Substitutions in a minibinder designed against an actinomycete phage tail protein

The target is a phage tail protein from Actinomycetes, or possibly one domain of it: MAFVHGKGTAVTIDGGDLSVYTNNVAFNRSADTHDVTTFGKGSKVYAAGLKDGTGTVSGIYDNTALVSPGAVLRPLVGAAAVQLVYMPEGAGTGKPVATVDVLVTGYEETAPVADMVTWSCSLQFSDDIADTVGV

The starting design is a minibinder of 72 residues: SSAFEEQMRLFREGKRNGYPMEEWREIVEYWDENKDSFTKEERKEIKRVARKFFAEHREVQKEKLRKERAAQ

All structures and binding outcomes described here are predicted by computational modelling, not measured.

The first step puts glutamate in place of the binder's Arg25, a second-helix residue that forms a salt bridge with target Asp17. The variant is far less likely to bind, by the model, and is given no reliable position on the target. Reversing the charge probably turns an attraction into a repulsion between carboxylates. The starting design remains the parent sequence.

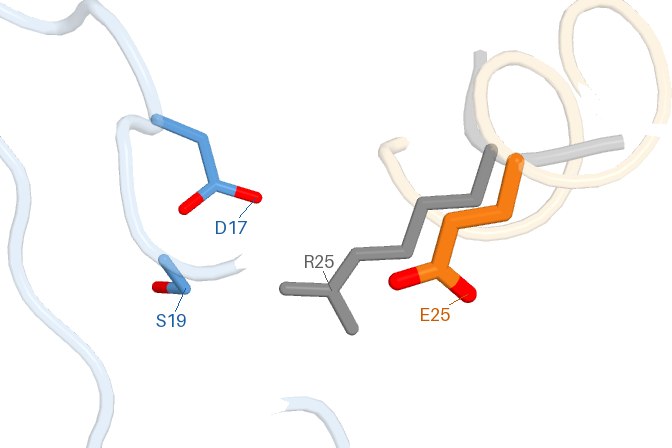
Glutamate (orange) in place of Arg25 (gray), overlaid on the parent pose beside target Asp17 and Ser19 (blue). These views use one predicted model apiece and draw its polar contacts as dashes; the text counts only contacts that most of the models share.

The next step introduces histidine in place of Arg58 and valine in place of Gln72. Arg58, on the binder's third helix, lies along the target's Asp14–Gly16 loop, pairing with the charge of Asp14 and hydrogen bonding to its backbone, while the terminal Gln72 has no lasting contact. The pair is predicted to be strongly deleterious, and the binding geometry is uncertain. Histidine, short and mostly uncharged, is a plausible cause, although the substitutions are not separated.

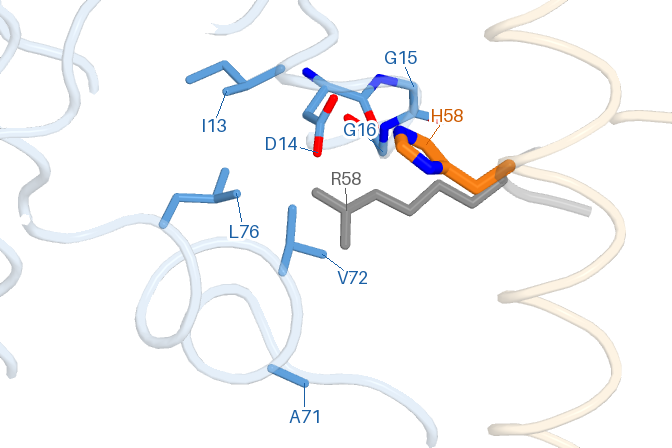
Histidine in place of Arg58, overlaid near target Asp14, Gly15 and Gly16.

Tyrosine is then tried in place of Trp31, which reaches from the binder's second helix to rest on target Leu66 and hydrogen bond to the backbone of target Thr64. This is a much poorer predicted binder, with no dependable pose. Tyrosine is also an aromatic donor, but its ring is smaller and its polar group lies elsewhere, so it probably cannot serve both partners at once.

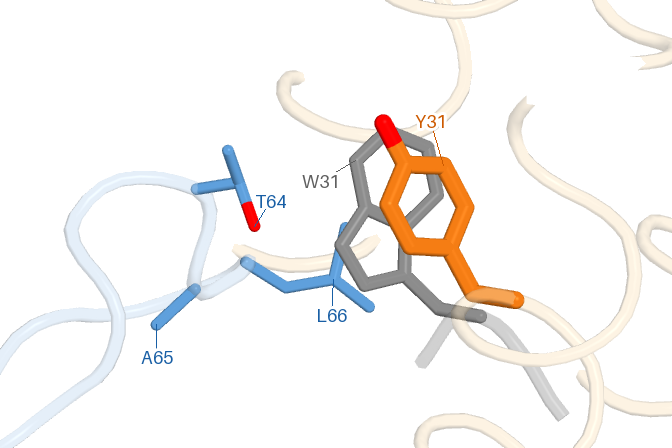
Tyrosine in place of Trp31, overlaid near target Thr64 and Leu66.

Another step combines tyrosine in place of Trp31 with isoleucine in place of Val49, a third-helix binder residue without steady target contact. The calculation strongly disfavors the combination and again cannot place it with confidence. Isoleucine evidently does not make up for the tyrosine, and its own effect is unknown.

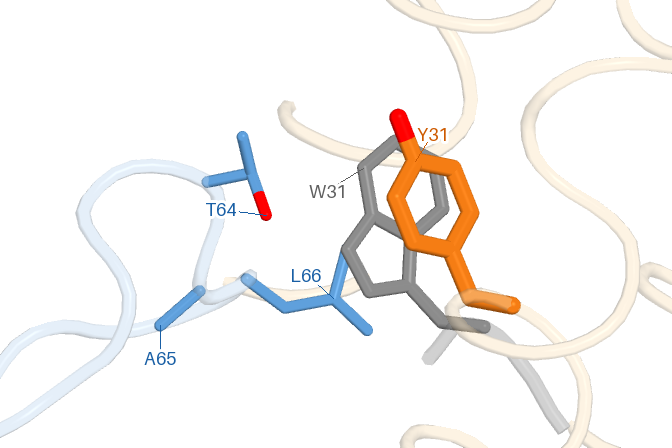
Tyrosine in place of Trp31 in the double variant, overlaid near target Thr64 and Leu66.

Methionine in place of Gln7 is next paired with tyrosine in place of Phe54. Gln7, in the binder's first helix, makes no regular contact, whereas Phe54, in the third, sits against target Gly16, Val67 and Val72. A much weaker binder is expected, and no convincing complex emerges. The added hydroxyl may be hard to accommodate on this nonpolar patch, though a contribution from methionine cannot be excluded.

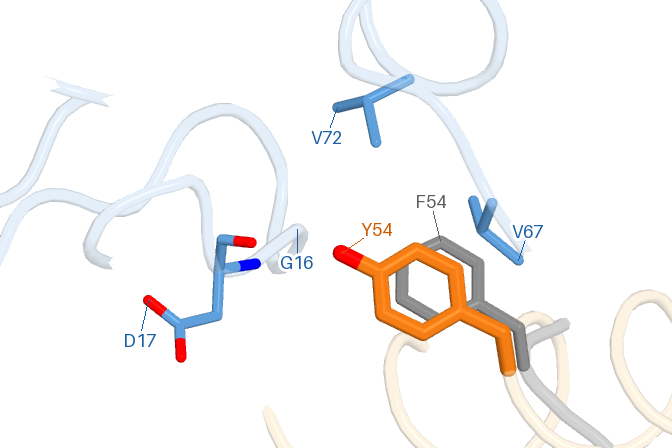
Tyrosine in place of Phe54, overlaid near target Gly16, Val67 and Val72.

The following step sets tyrosine in place of Arg25, the partner of target Asp17, and lysine in place of Ala50, which touches target Leu66 from the binder's third helix. By the model, binding becomes far less likely, and the pose is unresolved. Either substitution could be responsible, since one removes a salt bridge and the other brings a long, charged side chain up to a leucine.

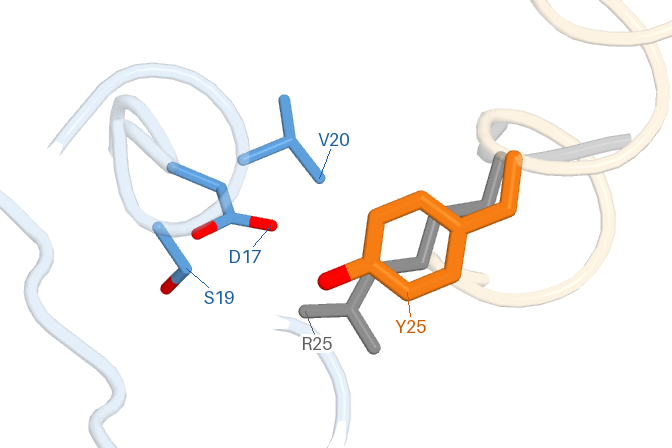
Tyrosine in place of Arg25, overlaid near target Asp17, Ser19 and Val20.

Methionine is tested alone in place of Phe54, the binder's contact with target Gly16, Val67 and Val72. The substitution is predicted to be deleterious, though less severely than those before it, and the placement remains doubtful. Methionine is hydrophobic but flexible, which suggests that this patch needs the broad, rigid face of a ring as well as nonpolar character.

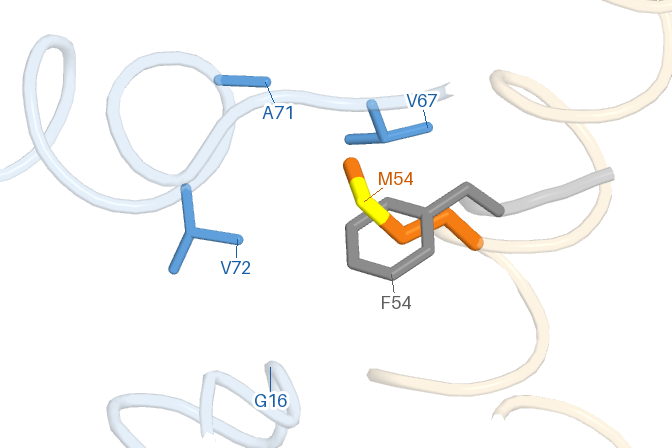
Methionine in place of Phe54, with target Gly16, Val67 and Val72.

Histidine then goes in place of both Arg58 and Lys62. These binder residues lie one helical turn apart, and each touches target Gly15 and forms a salt bridge with target Asp14. The result is heavily disfavored by the calculation, which finds no trustworthy pose. Asp14 would be left without either cationic partner, a likely cost that cannot be divided between the two positions.

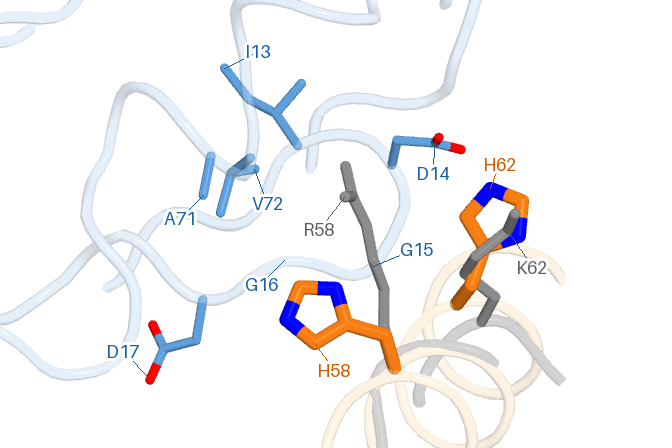
Histidines in place of Arg58 and Lys62, overlaid near target Asp14, Gly15 and Gly16.

A further step uses histidine in place of Arg58, at the target's Asp14 loop, and histidine in place of the binder's unengaged Gln72. This variant is expected to bind much more weakly and has no settled orientation. Histidine at position 58 has now fared similarly with three different companions, which points toward the loss of arginine without isolating it.

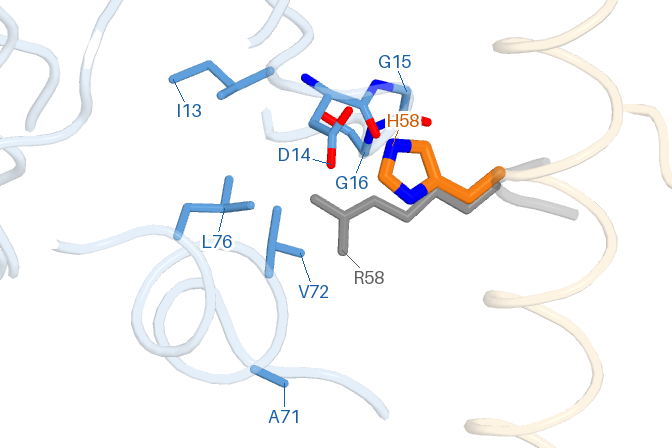
Histidine in place of Arg58, overlaid near target Ile13, Asp14, Gly15 and Gly16.

Phenylalanine is next placed alone at the binder's Lys62, which touches target Gly15 and pairs with target Asp14. The model makes it far less likely to bind and offers no firm arrangement of the chains. A bulky ring that can neither balance nor hydrogen bond to a carboxylate is probably a poor neighbor for Asp14.

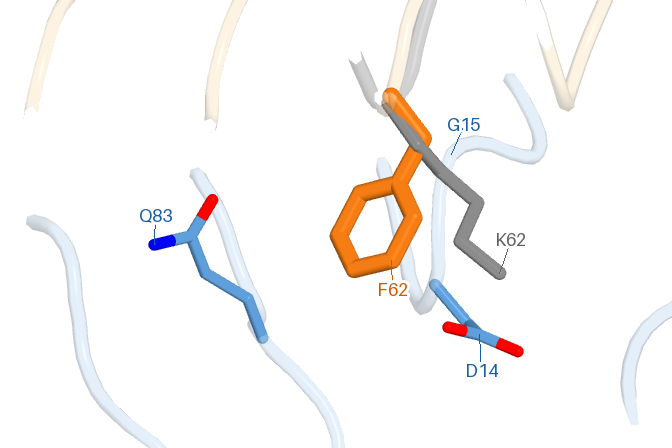
Phenylalanine in place of Lys62, overlaid near target Asp14, Gly15 and Gln83.

The next step has isoleucine in place of Ala50, beside target Leu66, and leucine in place of Phe54, beside target Gly16, Val67 and Val72. Together they give a far poorer predicted binder of uncertain pose. Isoleucine may crowd Leu66, and leucine may cover the valines less well than a ring, but the two effects cannot be told apart.

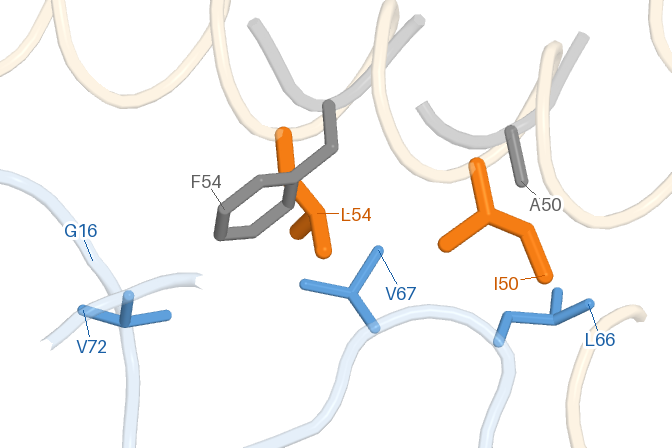
Isoleucine in place of Ala50 and leucine in place of Phe54, overlaid near target Leu66, Val67 and Val72.

Glycine in place of Ala50 is then combined with asparagine in place of Gln61. Ala50 touches target Leu66, while Gln61, further along the binder's third helix, only grazes target Gly15. The pair is predicted to be beneficial and enters the parent sequence. Gly50 gives up Leu66 and just brushes target Val67, whereas Asn61 settles against Gly15. Smaller residues may let the helix approach the target more closely, although neither substitution can be credited alone.

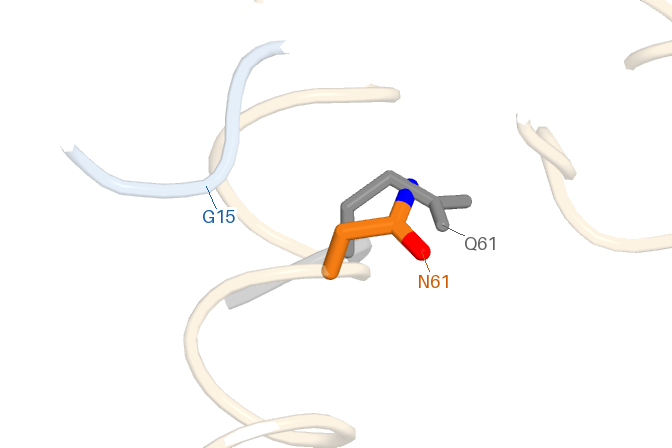
Asparagine in place of Gln61, with target Gly15.

On this parent, tyrosine is tried in place of Arg58, the binder residue that spans target Asp14 to Gly16 and binds both the side chain and backbone of Asp14. It is strongly disfavored by the calculation, with no credible pose. This single substitution shows that position 58 matters in itself. Like histidine, tyrosine probably fails to supply arginine's combination of reach, charge and hydrogen bond donors.

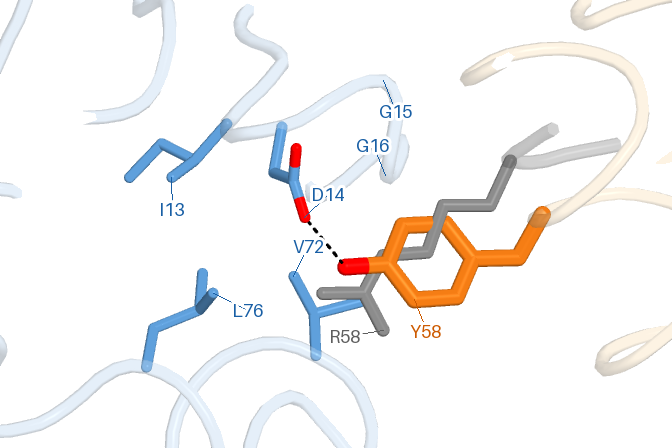
Tyrosine in place of Arg58, with target Asp14, Gly15 and Gly16.

Glutamine follows in place of the binder's Phe54, which covers target Gly16, Val67 and Val72. The variant is expected to be a much weaker binder. Gln54 keeps only Val67, and the binder's Arg25 and Val28 also lose their contacts with target Val20. A polar, flexible side chain seems to suit the patch even less than methionine does, and the wider losses suggest that the ring helps to seat the neighboring helix.

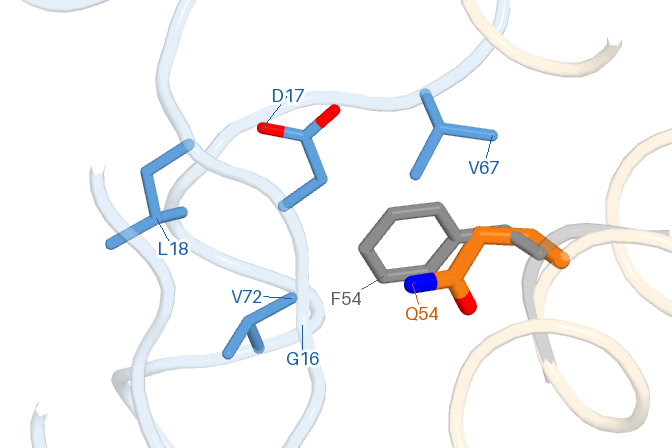
Glutamine in place of Phe54, with target Gly16, Val67 and Val72.

Serine is then introduced in place of His57, a third-helix binder residue that in this parent lies against target Gly16 and hydrogen bonds to the backbone of target Asp17. This is a better predicted binder, and serine is carried forward. Ser57 makes only a glancing contact with target Gly15, so the contacts do not explain the gain. Relief of crowding against the loop is one possibility.

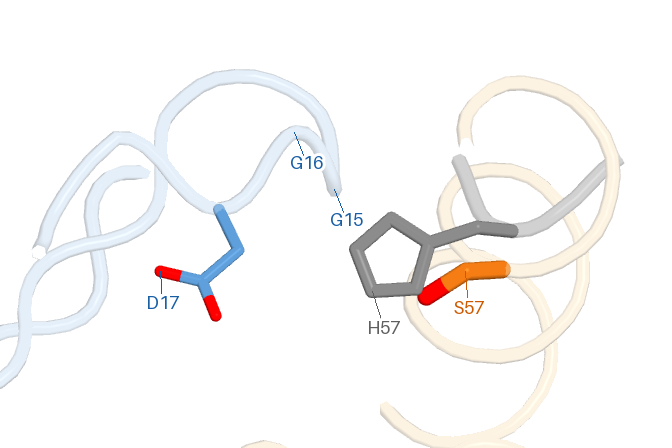
Serine in place of His57, with target Gly15, Gly16 and Asp17.

Asparagine is tested in place of the binder's Lys62, which touches target Asp14 and forms a salt bridge with it. The substitution is predicted to be neutral, and the parent sequence keeps lysine. Asn62 hydrogen bonds to the Asp14 side chain and to the backbone of Asp14 and Gly15. These bonds apparently compensate for the salt bridge. Given the result with phenylalanine, the position seems to need a suitable polar partner for the loop, though not necessarily a charged one.

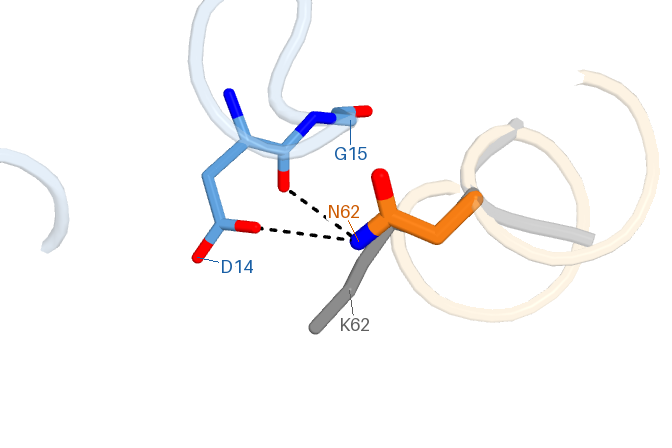
Asparagine in place of Lys62, with target Asp14 and Gly15.

Phenylalanine is then put in place of Leu65, which extends from the binder's third helix to Gln83 and Val85 on a target strand. The variant is more likely to bind, by the model, and becomes the parent sequence. Phe65 retains Val85 and exchanges Gln83 for Met87, probably because the larger ring covers more of the strand's hydrophobic face. Elsewhere, the binder's Met21, Lys62 and Glu68 gain contacts with target Thr12, Gly15 and Val135, respectively.

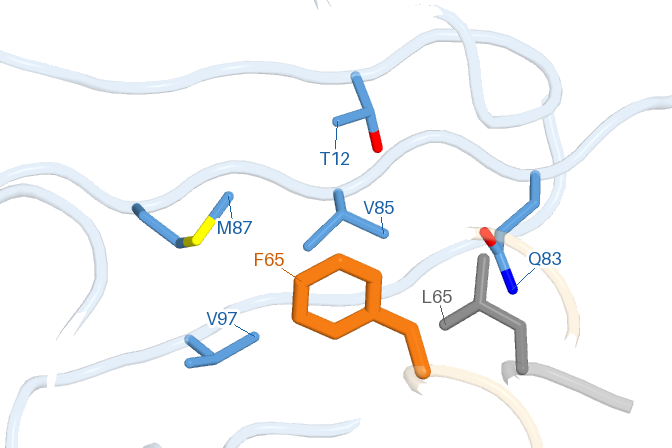
Phenylalanine in place of Leu65, with target Gln83, Val85 and Met87.

The best design overall carries Gly50, Ser57, Asn61 and Phe65. It has a confidently modelled interface and is a far better predicted binder than the starting design.

Its sequence is: SSAFEEQMRLFREGKRNGYPMEEWREIVEYWDENKDSFTKEERKEIKRVGRKFFAESREVNKEKFRKERAAQ

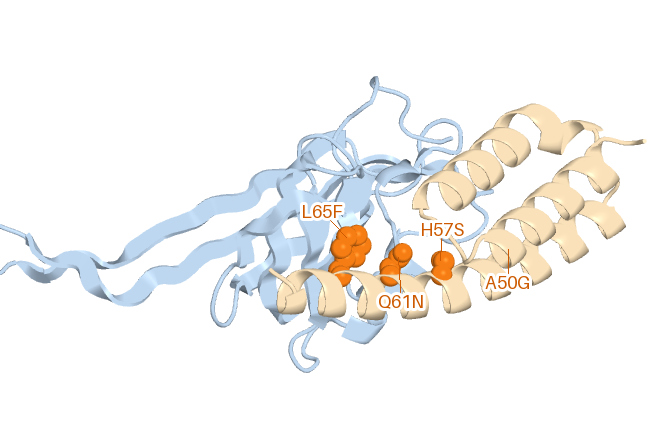
The final complex, with the target in pale blue, the binder in pale orange and the substituted side chains as orange spheres.

The predictions favor a binder whose second and third helices engage the target's Asp14–Asp17 loop and the nonpolar surfaces around it. Target Asp14 is best served by arginine at binder position 58, supported by lysine or asparagine at 62. Phenylalanine is preferred at 54, against target Gly16, Val67 and Val72, and at 65, against target Val85 and Met87. Tryptophan at 31 suits target Thr64 and Leu66, next to the untested salt bridge from binder Lys35 to target Asp62. Arginine is worth keeping at 25, although in the final model it rests on target Val20 and no longer pairs with Asp17.

The calculations also favor compact residues along the third helix, namely serine at 57 and, as a pair, glycine at 50 with asparagine at 61. They argue against an acid at 25, tyrosine at 31, aromatic rings at 58 or 62, and flexible or polar replacements at 54. Larger side chains at 50 are also suspect, though they were tested only alongside other substitutions.